Side-chain replacements in an antibody Fv modelled against a Streptomyces acyl carrier protein

The target, an acyl carrier protein from Streptomyces, had the sequence: MTNTGAERTVDTVVSVASGICDAELAVDTDLIAFGFDSIEMIQLAGRLSEELGVTCSIEDVFETTSLGELARILEQRIEEIGAR

The starting Fv had the sequence: VH: QVQLVQSGGEVKKPGASVKVSCKASGYIDDIDDISWVRQAPGQGLEWMGWIMLIFGTANYEQKFQGRVTMTTDTSTGTAYMELRSLTSDDTAVYYCARGPAVESNGRYKSVMDVWGQGTTVTVSS VL: DIQLTQSPDSLAVSLGERATINCKSSQSLYSSFYKKNVLAWYQQKPGQPPKLLIYWASTRASGVPDRFSGSGSGTDFTLTISSLQAEDVAVYYCQQRYTVPWTFGGGTKVDIK

This is the structural model for those sequences.
């Protein structure tokens, strides 16, 4: 029942994205289909980079089809930093 | 500063397609999105959708889903809107519009401040 | 989808008098992310594209005269022209960009009485 690092990353990604649009988004939400524009995707990438301490680019946001997929990519980068 | 110049007016028959171009006359910001809006004679404004310039990905209003395609040609700085299976209800002036971005609370959102001159499409039998 | 209802459909106002246009949204347009209501107002003259007047419900766009002001929050918004000029004869539209589709109100035609 205790969250893992991967679960915390998912929660952060969903929470930050939900805050941008004032809506309760889900792990399976596709941001482009939902209606995020280019500037909102840049702002999401910047906020996630800041909150998670790893690089998140607009390409990372665009090339994923769900918030869960984005979180998985970012968690892998977090783990890479921790292994150093 | 930036002007959006649209292609000339067109007369089409029902069942045909039309492709309207929208060219920036100067600097293009890759992070901008281009909206398309139409206006039937004597009627209000109707948002059709937008396209991301950076990725060429579009979001269409449900009414037009399946009949509209929005594309970009980054080498010429031109956006396109193609509307298929035309009927007389599609007779309208078609506008493109973009930014700039405006700030509030340290955040940015696009507004539709730069508009093309409009392209009149007439669908008649 | 968010519906915007403008009222009145048309109005006639004497030169130098106040014109008031209302826009009602089917849901709140307030964004906690921006700390603003995501509503814009446009002016459209015959044969011309729309011109942005107001964004964030109350912020005037560059070059827009001080006689234009926007107010309201949540679901109820107002465009006010404090002293109508001859060049203000136009149709005025509200638009929400809170969520797609980015719908427009039906328009309000303003004429000189």
């Amino acid at each position: 029942m205790t969250n893992t690092g991967a679960e915390r990353t998912v929660d952060t990604v969903v929470s930050v994205a939900s805050g941008i649009c004032d809506a309760e988004l889900a792990v399976d939400t596709d941001l482009i289909a939902f209606g995020f524009d280019s500037i909102e995707m840049i702002q999401l990438a910047g906020r996630l980079s800041e909150e998670l301490g790893v690089t998140c680019s607009i390409e990372d946001v665009f090339e994923t089809t769900s918030l869960g997929e984005l979180a998985r990519i970012l968690e892998q980068r977090i783990e890479e930093i921790g292994a150093r | 500063q930036v002007q959006l110049v649209q292609s000339g007016g067109e007369v089409k028959k029902p069942g045909a397609s039309v492709k309207v171009s929208c060219k920036a006359s100067g600097y293009i910001d890759d992070i901008d999105d281009i909206s398309w809006v139409r206006q039937a004679p004597g009627q209000g404004l109707e948002w059709m959708g937008w396209i991301m310039l950076i990725f060429g990905t579009a979001n269409y209003e449900q009414k037009f889903q399946g009949r509209v395609t929005m594309t970009t040609d980054t080498s010429t700085g031109t956006a396109y809107m193609e509307l298929r299976s035309l009927t007389s209800d599609d007779t309208a002036v078609y506008y493109c519009a973009r930014g700039p971005a405006v700030e509030s609370n340290g955040r940015y959102k696009s507004v539709m401040d730069v508009w093309g001159q409009g392209t009149t499409v007439t669908v008649s039998s | 989808d968010i519906q915007l209802t403008q009222s009145p459909d048309s109005l006639a106002v004497s030169l130098g008098e106040r014109a008031t246009i209302n826009c009602k949204s089917s849901q709140s347009l307030y964004s906690s992310f921006y700390k603003k209501n995501v509503l814009a107002w446009y002016q459209q003259k015959p044969g011309q594209p729309p011109k942005l007047l107001i964004y964030w419900a109350s912020t005037r766009a560059s070059g827009v005269p001080d006689r234009f002001s926007g107010s309201g929050s949540g679901t109820d918004f107002t465009l006010t022209i404090s002293s109508l000029q001859a060049e203000d004869v136009a149709v005025y539209y509200c638009q929400q960009r809170y969520t797609v589709p980015w719908t427009f109100g039906g328009g309000t035609k303003v004429d000189i009485k």

The site was largely helical. Acidic residues (Asp22, Asp37, Glu40) lay among hydrophobic ones (Ile20, Ile39, Met41, Ile58, Phe62), with Gln43 and Arg47 nearby. Binder residues are marked VH or VL and numbered sequentially along each chain; unmarked residues belong to the target. Nothing was tested in the laboratory, and all structures and binding effects were computed. Each mutant was compared with the working design, the best found up to that point.

For VH D33S with VL S31E, the short version was much worse predicted binding. VH Asp33 had hydrogen-bonded to Ser38, and VL Ser31 to Asp22. The mutant could not be placed reliably, although a glutamate near Asp22 might have been repelled.

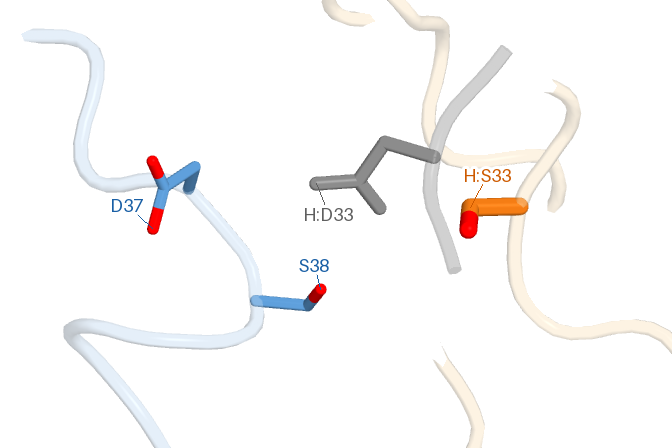
VH D33S is shown beside Asp37 and Ser38, with the old side chain gray, the new one orange and target residues blue. Throughout, dashed lines are the polar contacts of just the one model drawn; the text follows the consensus of the predictions, so the two can differ.

The next mutant combined VH R107W and K109H with VL S32W and Y34N, and here modelled binding fell sharply. VH Lys109 had formed a salt bridge with Glu40, while VL Tyr34 and VL Ser32 had hydrogen-bonded to Glu40 and Asp22, respectively. No dependable complex emerged, perhaps because these acids lost suitable partners.

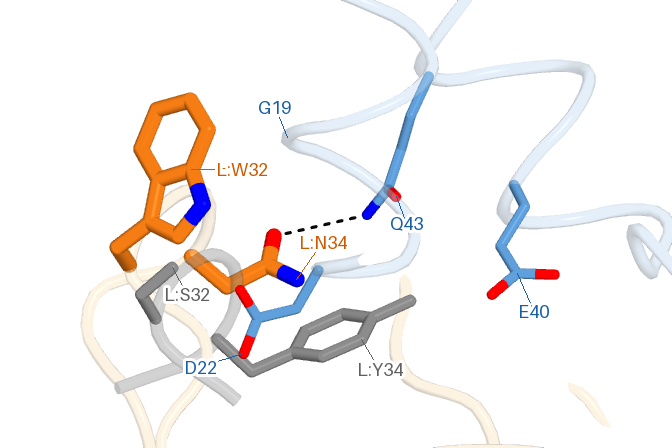
VL S32W and Y34N are shown with Gly19, Asp22, Glu40 and Gln43.

Introducing VH D33F and N59S gave a steep decline in expected binding. Phenylalanine could not reproduce the side-chain hydrogen bonding to Ser38, and serine might have fallen short of the Ile32 backbone that VH Asn59 had reached. The binding geometry was too uncertain to check either idea.

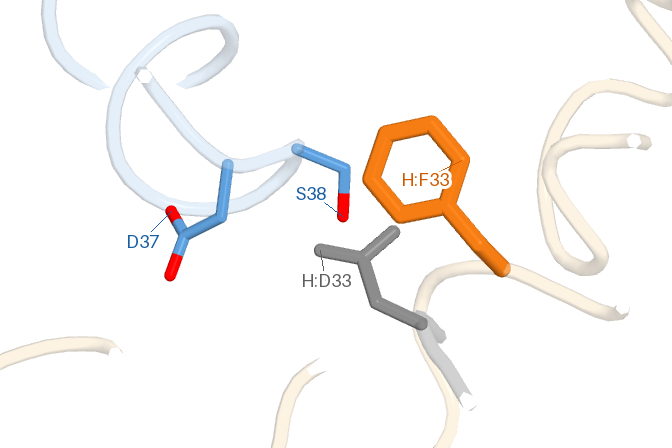
VH D33F is shown with Asp37 and Ser38.

The verdict on VH D33P and A101M with VL S32G and V100K was probably far weaker binding. The original residues had included hydrogen-bond partners for Ser38 and Asp22, and VL Val100 had rested against Gly35. With no trustworthy model of the complex, the cause remained open.

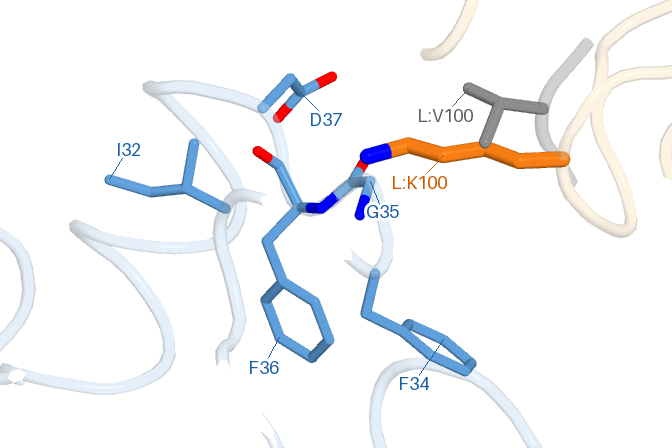
VL V100K is shown near Ile32 and the Phe34 to Asp37 stretch, with the mutant laid onto the earlier pose.

Combining VH Y108W and S110G with VL S31I and F33G lowered predicted binding. VL Phe33 had covered Gly19, Ile20 and Gln43, which glycine could hardly do, and isoleucine lacked the hydroxyl that VL Ser31 had offered Asp22. This mutant also found no clear orientation, so the starting Fv remained the working design.

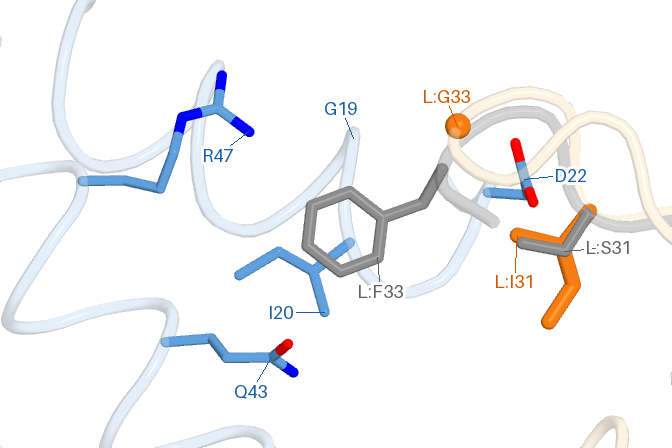
VL F33G and S31I are shown near Gly19, Ile20, Asp22, Gln43 and Arg47, with the mutant laid onto the earlier pose.

With VL Y98A and V100R came an improvement in computed binding. Where valine had simply packed against Gly35, VL Arg100 also touched Phe34, hydrogen-bonded to the Gly35 backbone and formed a salt bridge with Glu40. VL position 98 only grazed Cys21 and Asp22, before and after. VL Tyr34 switched its hydrogen bond from Glu40 to Gln43, and VL Ser32 lost its bond to Asp22. A long cation suited this acidic patch and plausibly drove the gain, though it was not tested alone. Both replacements entered the working design.

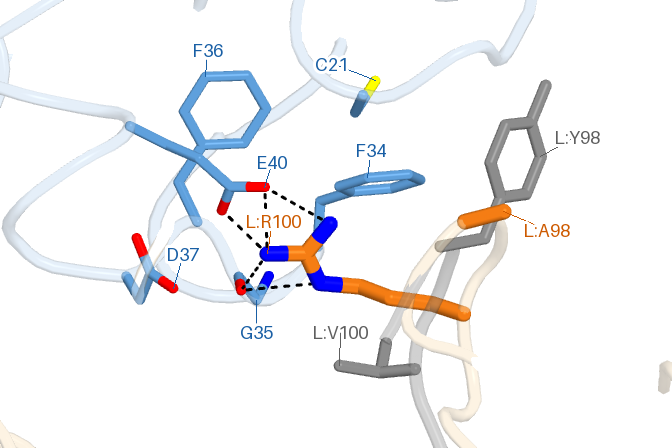
VL V100R and Y98A are shown with Cys21, Phe34 to Asp37 and Glu40, with the old binder laid onto the new pose.

For VH D32F and F55W with VL F33Y and Y34F, the likely result was much poorer binding. VH Trp55 kept the packing on Ile58 and Phe62, and VH position 32 remained marginal. However, VL Tyr33 lost contact with Gln43, VL Phe34 could only pack against it, and the VH Tyr108 backbone no longer bonded to it. This weakened hold on Gln43 may have contributed.

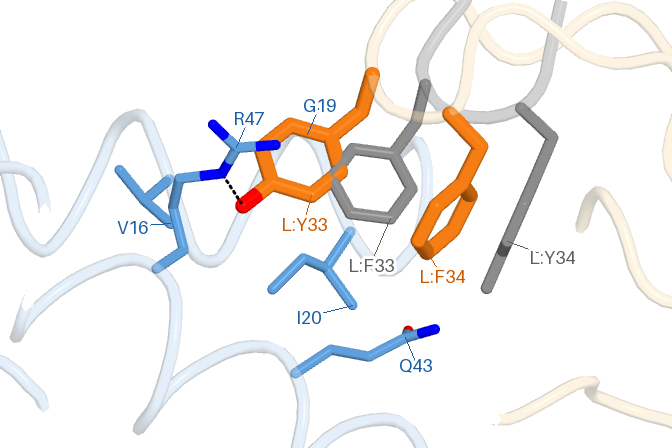
VL F33Y and Y34F are shown with Val16, Gly19, Ile20, Gln43 and Arg47.

VH D33N, F55I and R107S together reduced modelled binding greatly. VH Asn33 kept hydrogen bonding to Ser38 but not to its backbone, VH Ile55 reached Phe62 but not Ile58, and the salt bridge from VH Lys109 to Glu40 disappeared. Removing the like charges near Asp37 and Arg47 apparently did not compensate.

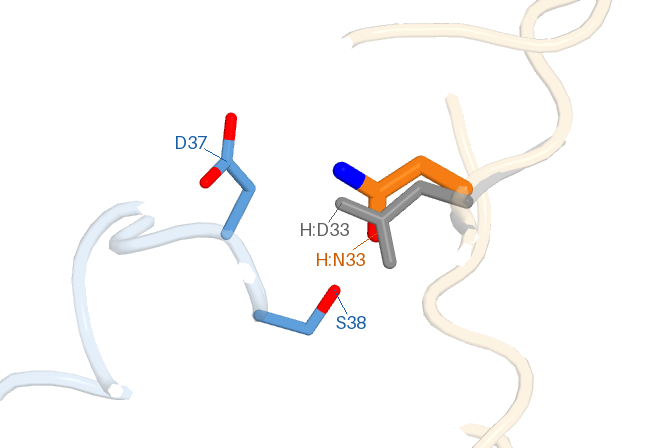
VH D33N is shown with Asp37 and Ser38.

Introducing VH F55N and R107P with VL S32G produced a decline in predicted binding. Whereas VH Phe55 had spanned Ile58 and Phe62, the small, polar asparagine merely brushed Phe62, a plausible cost on a hydrophobic surface. Neither of the other new residues made a lasting contact.

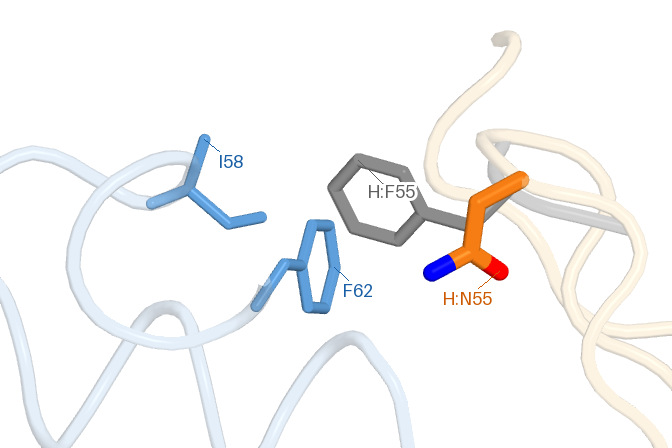
VH F55N is shown with Ile58 and Phe62.

In brief, VH F55S with VL S32D meant far worse expected binding. VH Ser55 still met Phe62 but left Ile58, again suggesting that the patch preferred a larger side chain. VL position 32 had no stable partner before or after, so contacts did not reveal its role.

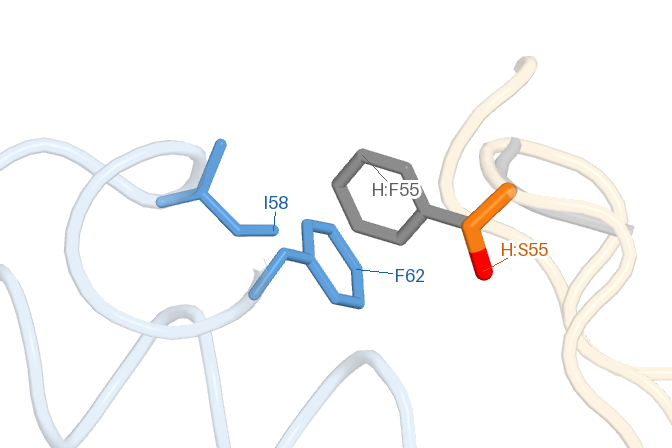
VH F55S is shown with Ile58 and Phe62.

VH D33G and R107F were then paired with VL Y34F, and computed binding dropped steeply. The replacements removed side chains that had hydrogen-bonded to Ser38 and Gln43, along with the charge near Arg47. No reliable arrangement was obtained in which to separate their effects.

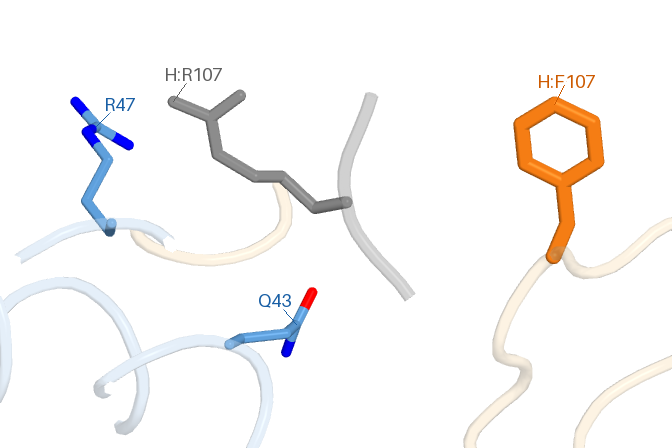
VH R107F is shown near Gln43 and Arg47, with the mutant laid onto the earlier pose.

Making VH M52T and F55I led to weaker predicted binding. VH Met52 had packed on Met41, but the shorter threonine only skimmed Ser38, and VH Ile55 again missed Ile58. Both replacements seemed to withdraw hydrophobic cover, and the working design stood.

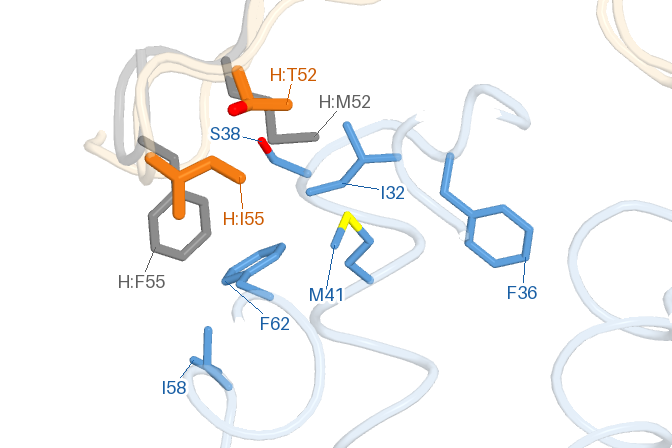
VH F55I and M52T are shown with Ile32, Phe36, Ser38, Met41, Ile58 and Phe62.

The outcome for VH P100V with VL S31A and F33Y was likely better binding. VL Tyr33 kept the ring's packing on Gly19 and Ile20 and traded the Gln43 contact for a hydrogen bond to Arg47, while VL Tyr34 gained a bond to the Ile20 backbone. The other replaced positions made little or no contact. F33Y had earlier appeared in a much poorer mutant, so any benefit may have depended on its companions, such as the retained hydroxyl of VL Tyr34. All three replacements were carried forward.

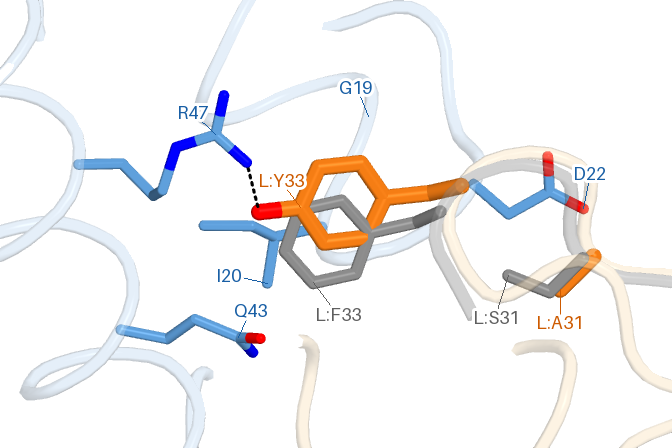
VL F33Y and S31A are shown with Gly19, Ile20, Asp22, Gln43 and Arg47.

Next came VH D33F, G99E and K109R with VL T99N, which raised modelled binding. VH Phe33 gave up the hydrogen bonds to Ser38, but removed a negative charge beside Asp37 and packed on Asp37 and Ile39. VH Ile31 gained packing on Ser38 and Ile39, and VH Met52 on Ser38. The other new residues touched the target only lightly, and both the salt bridge from VH position 109 to Glu40 and the VL Tyr34 bond to Gln43 were lost. Closer packing may have outweighed these losses, although D33F had fared badly with VH N59S in the starting Fv and could not be credited alone. This mutant became the working design.

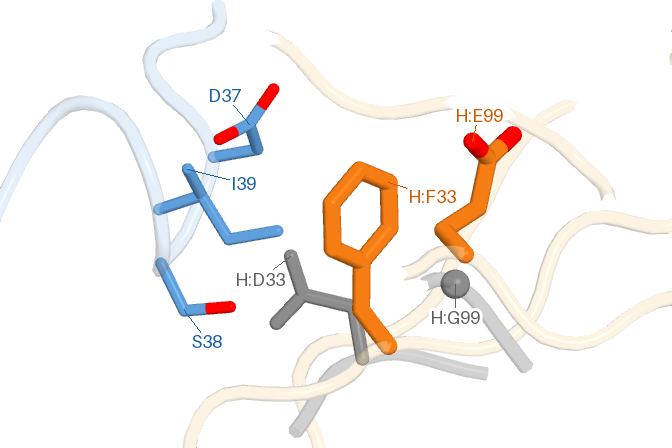
VH D33F and G99E are shown with Asp37, Ser38 and Ile39.

Adding VH T57Y with VL T59N and A98Y brought a large decline in expected binding. VH Tyr57 packed on Ile32 and Phe62, which threonine had only brushed, and VL Tyr98 packed on Asp22; VL Asn59 made no steady contact. Meanwhile VH Ile31 lost Ser38, VH Ile54 lost Ile58 and VH Phe55 lost Glu59, as though the added bulk had displaced existing contacts.

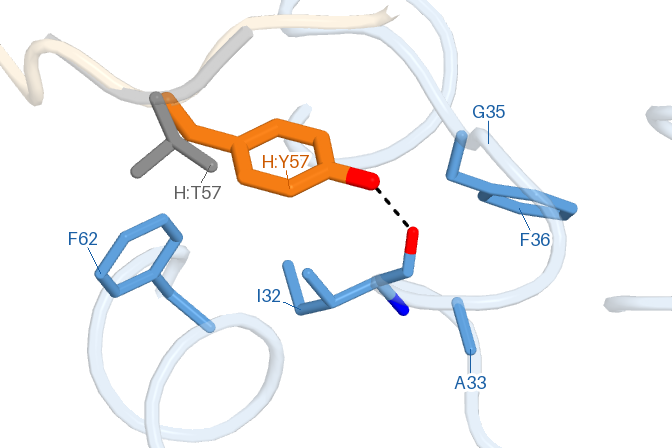
VH T57Y is shown with Ile32, Ala33, Gly35, Phe36 and Phe62.

For VH I34F and L53P, the short answer was probably no change in binding. Neither position held the target before or after. VH Phe55 gained Met41, while VH Ile31 and VH Ile54 lost Ser38 and Ile58, so those losses were not necessarily costly. The replacements were not kept.

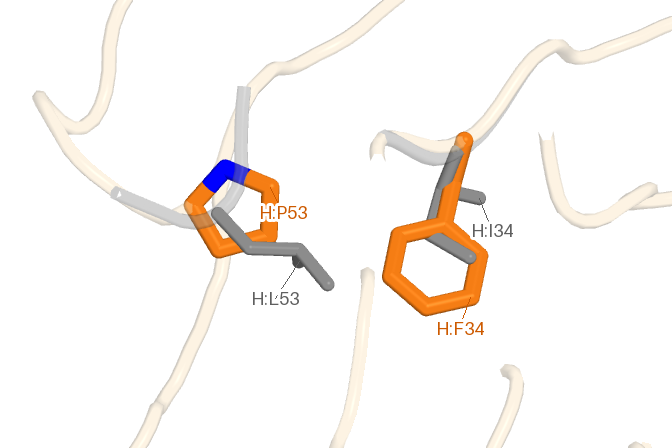
VH I34F and L53P are shown, with no target residue close enough to be drawn.

VH T57Y and VL A98Y, this time alone, lowered predicted binding severely. Both tyrosines packed as before, and VL Tyr98 also hydrogen-bonded to Asp22, yet the same surrounding contacts vanished, including that of VH Phe55 with Glu59. VL T59N had therefore not been needed for the earlier decline.

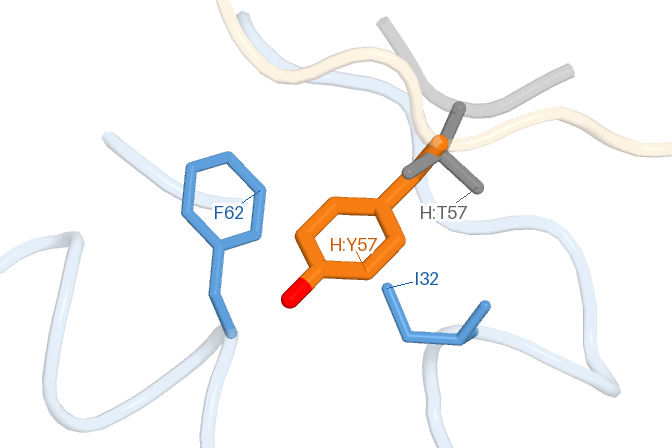
VH T57Y is shown with Ile32 and Phe62.

Introducing VH T57Y and S110A with VL V38A resulted in poorer computed binding. VH Tyr57 again packed on Ile32 and Phe62, while the alanines made little or no contact. VH Arg109 gained a bond to the Ile20 backbone, but VH Met52 lost Phe62, and VH Ile31 and VH Ile54 again lost packing. Tyrosine at VH position 57 may have crowded its neighbours, though it was never tested singly.

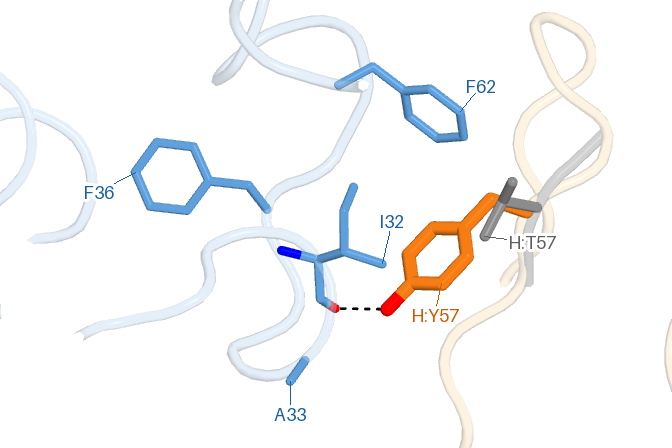
VH T57Y is shown with Ile32, Ala33, Phe36 and Phe62.

The best design overall carried VH D33F, G99E, P100V and K109R with VL S31A, F33Y, Y98A, T99N and V100R. It was predicted to bind far better than the starting Fv, through a confidently modelled interface, and had the sequence: VH: QVQLVQSGGEVKKPGASVKVSCKASGYIDDIDFISWVRQAPGQGLEWMGWIMLIFGTANYEQKFQGRVTMTTDTSTGTAYMELRSLTSDDTAVYYCAREVAVESNGRYRSVMDVWGQGTTVTVSS VL: DIQLTQSPDSLAVSLGERATINCKSSQSLYASYYKKNVLAWYQQKPGQPPKLLIYWASTRASGVPDRFSGSGSGTDFTLTISSLQAEDVAVYYCQQRANRPWTFGGGTKVDIK

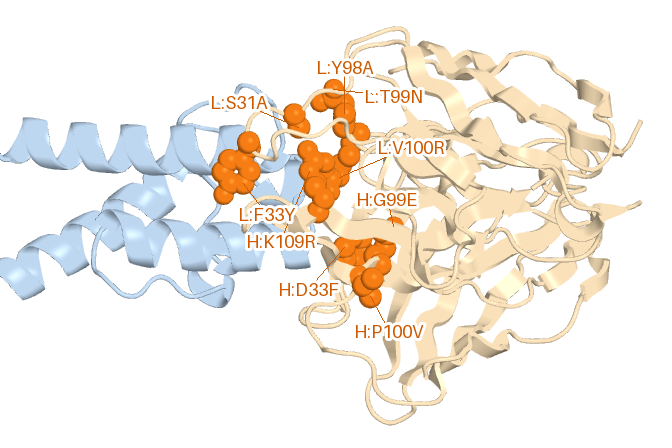
The whole final complex is shown with the target pale blue, the binder pale orange and side chains differing from the start as orange spheres.

The predictions favored a long cation at VL position 100, where arginine finally bridged Asp37 and Glu40 and bonded to the Gly35 backbone. They also favored hydrophobic cover from Gly35 to Ile42, supplied by VH Ile31, Trp50, Met52 and Ala101 and, in this background, VH Phe33. The patch around Ile58 and Phe62 was best served by VH Phe55, supported by VH Ile54. Tyrosines at VL positions 33 and 34 covered Gly19 and Ile20, with the latter also bonding to the Ile20 backbone, while the VH Tyr108 backbone held Gln43.

The predictions argued against shrinking VH Phe55 or VH Met52, stripping the ring from VL position 33 or the hydroxyl from VL Tyr34, and placing tyrosine at VH position 57 or restoring it at VL position 98. No mutant that replaced VH Arg107 improved, despite its like charge near Arg47. Because replacements always came in groups, these preferences remained inferences about combinations.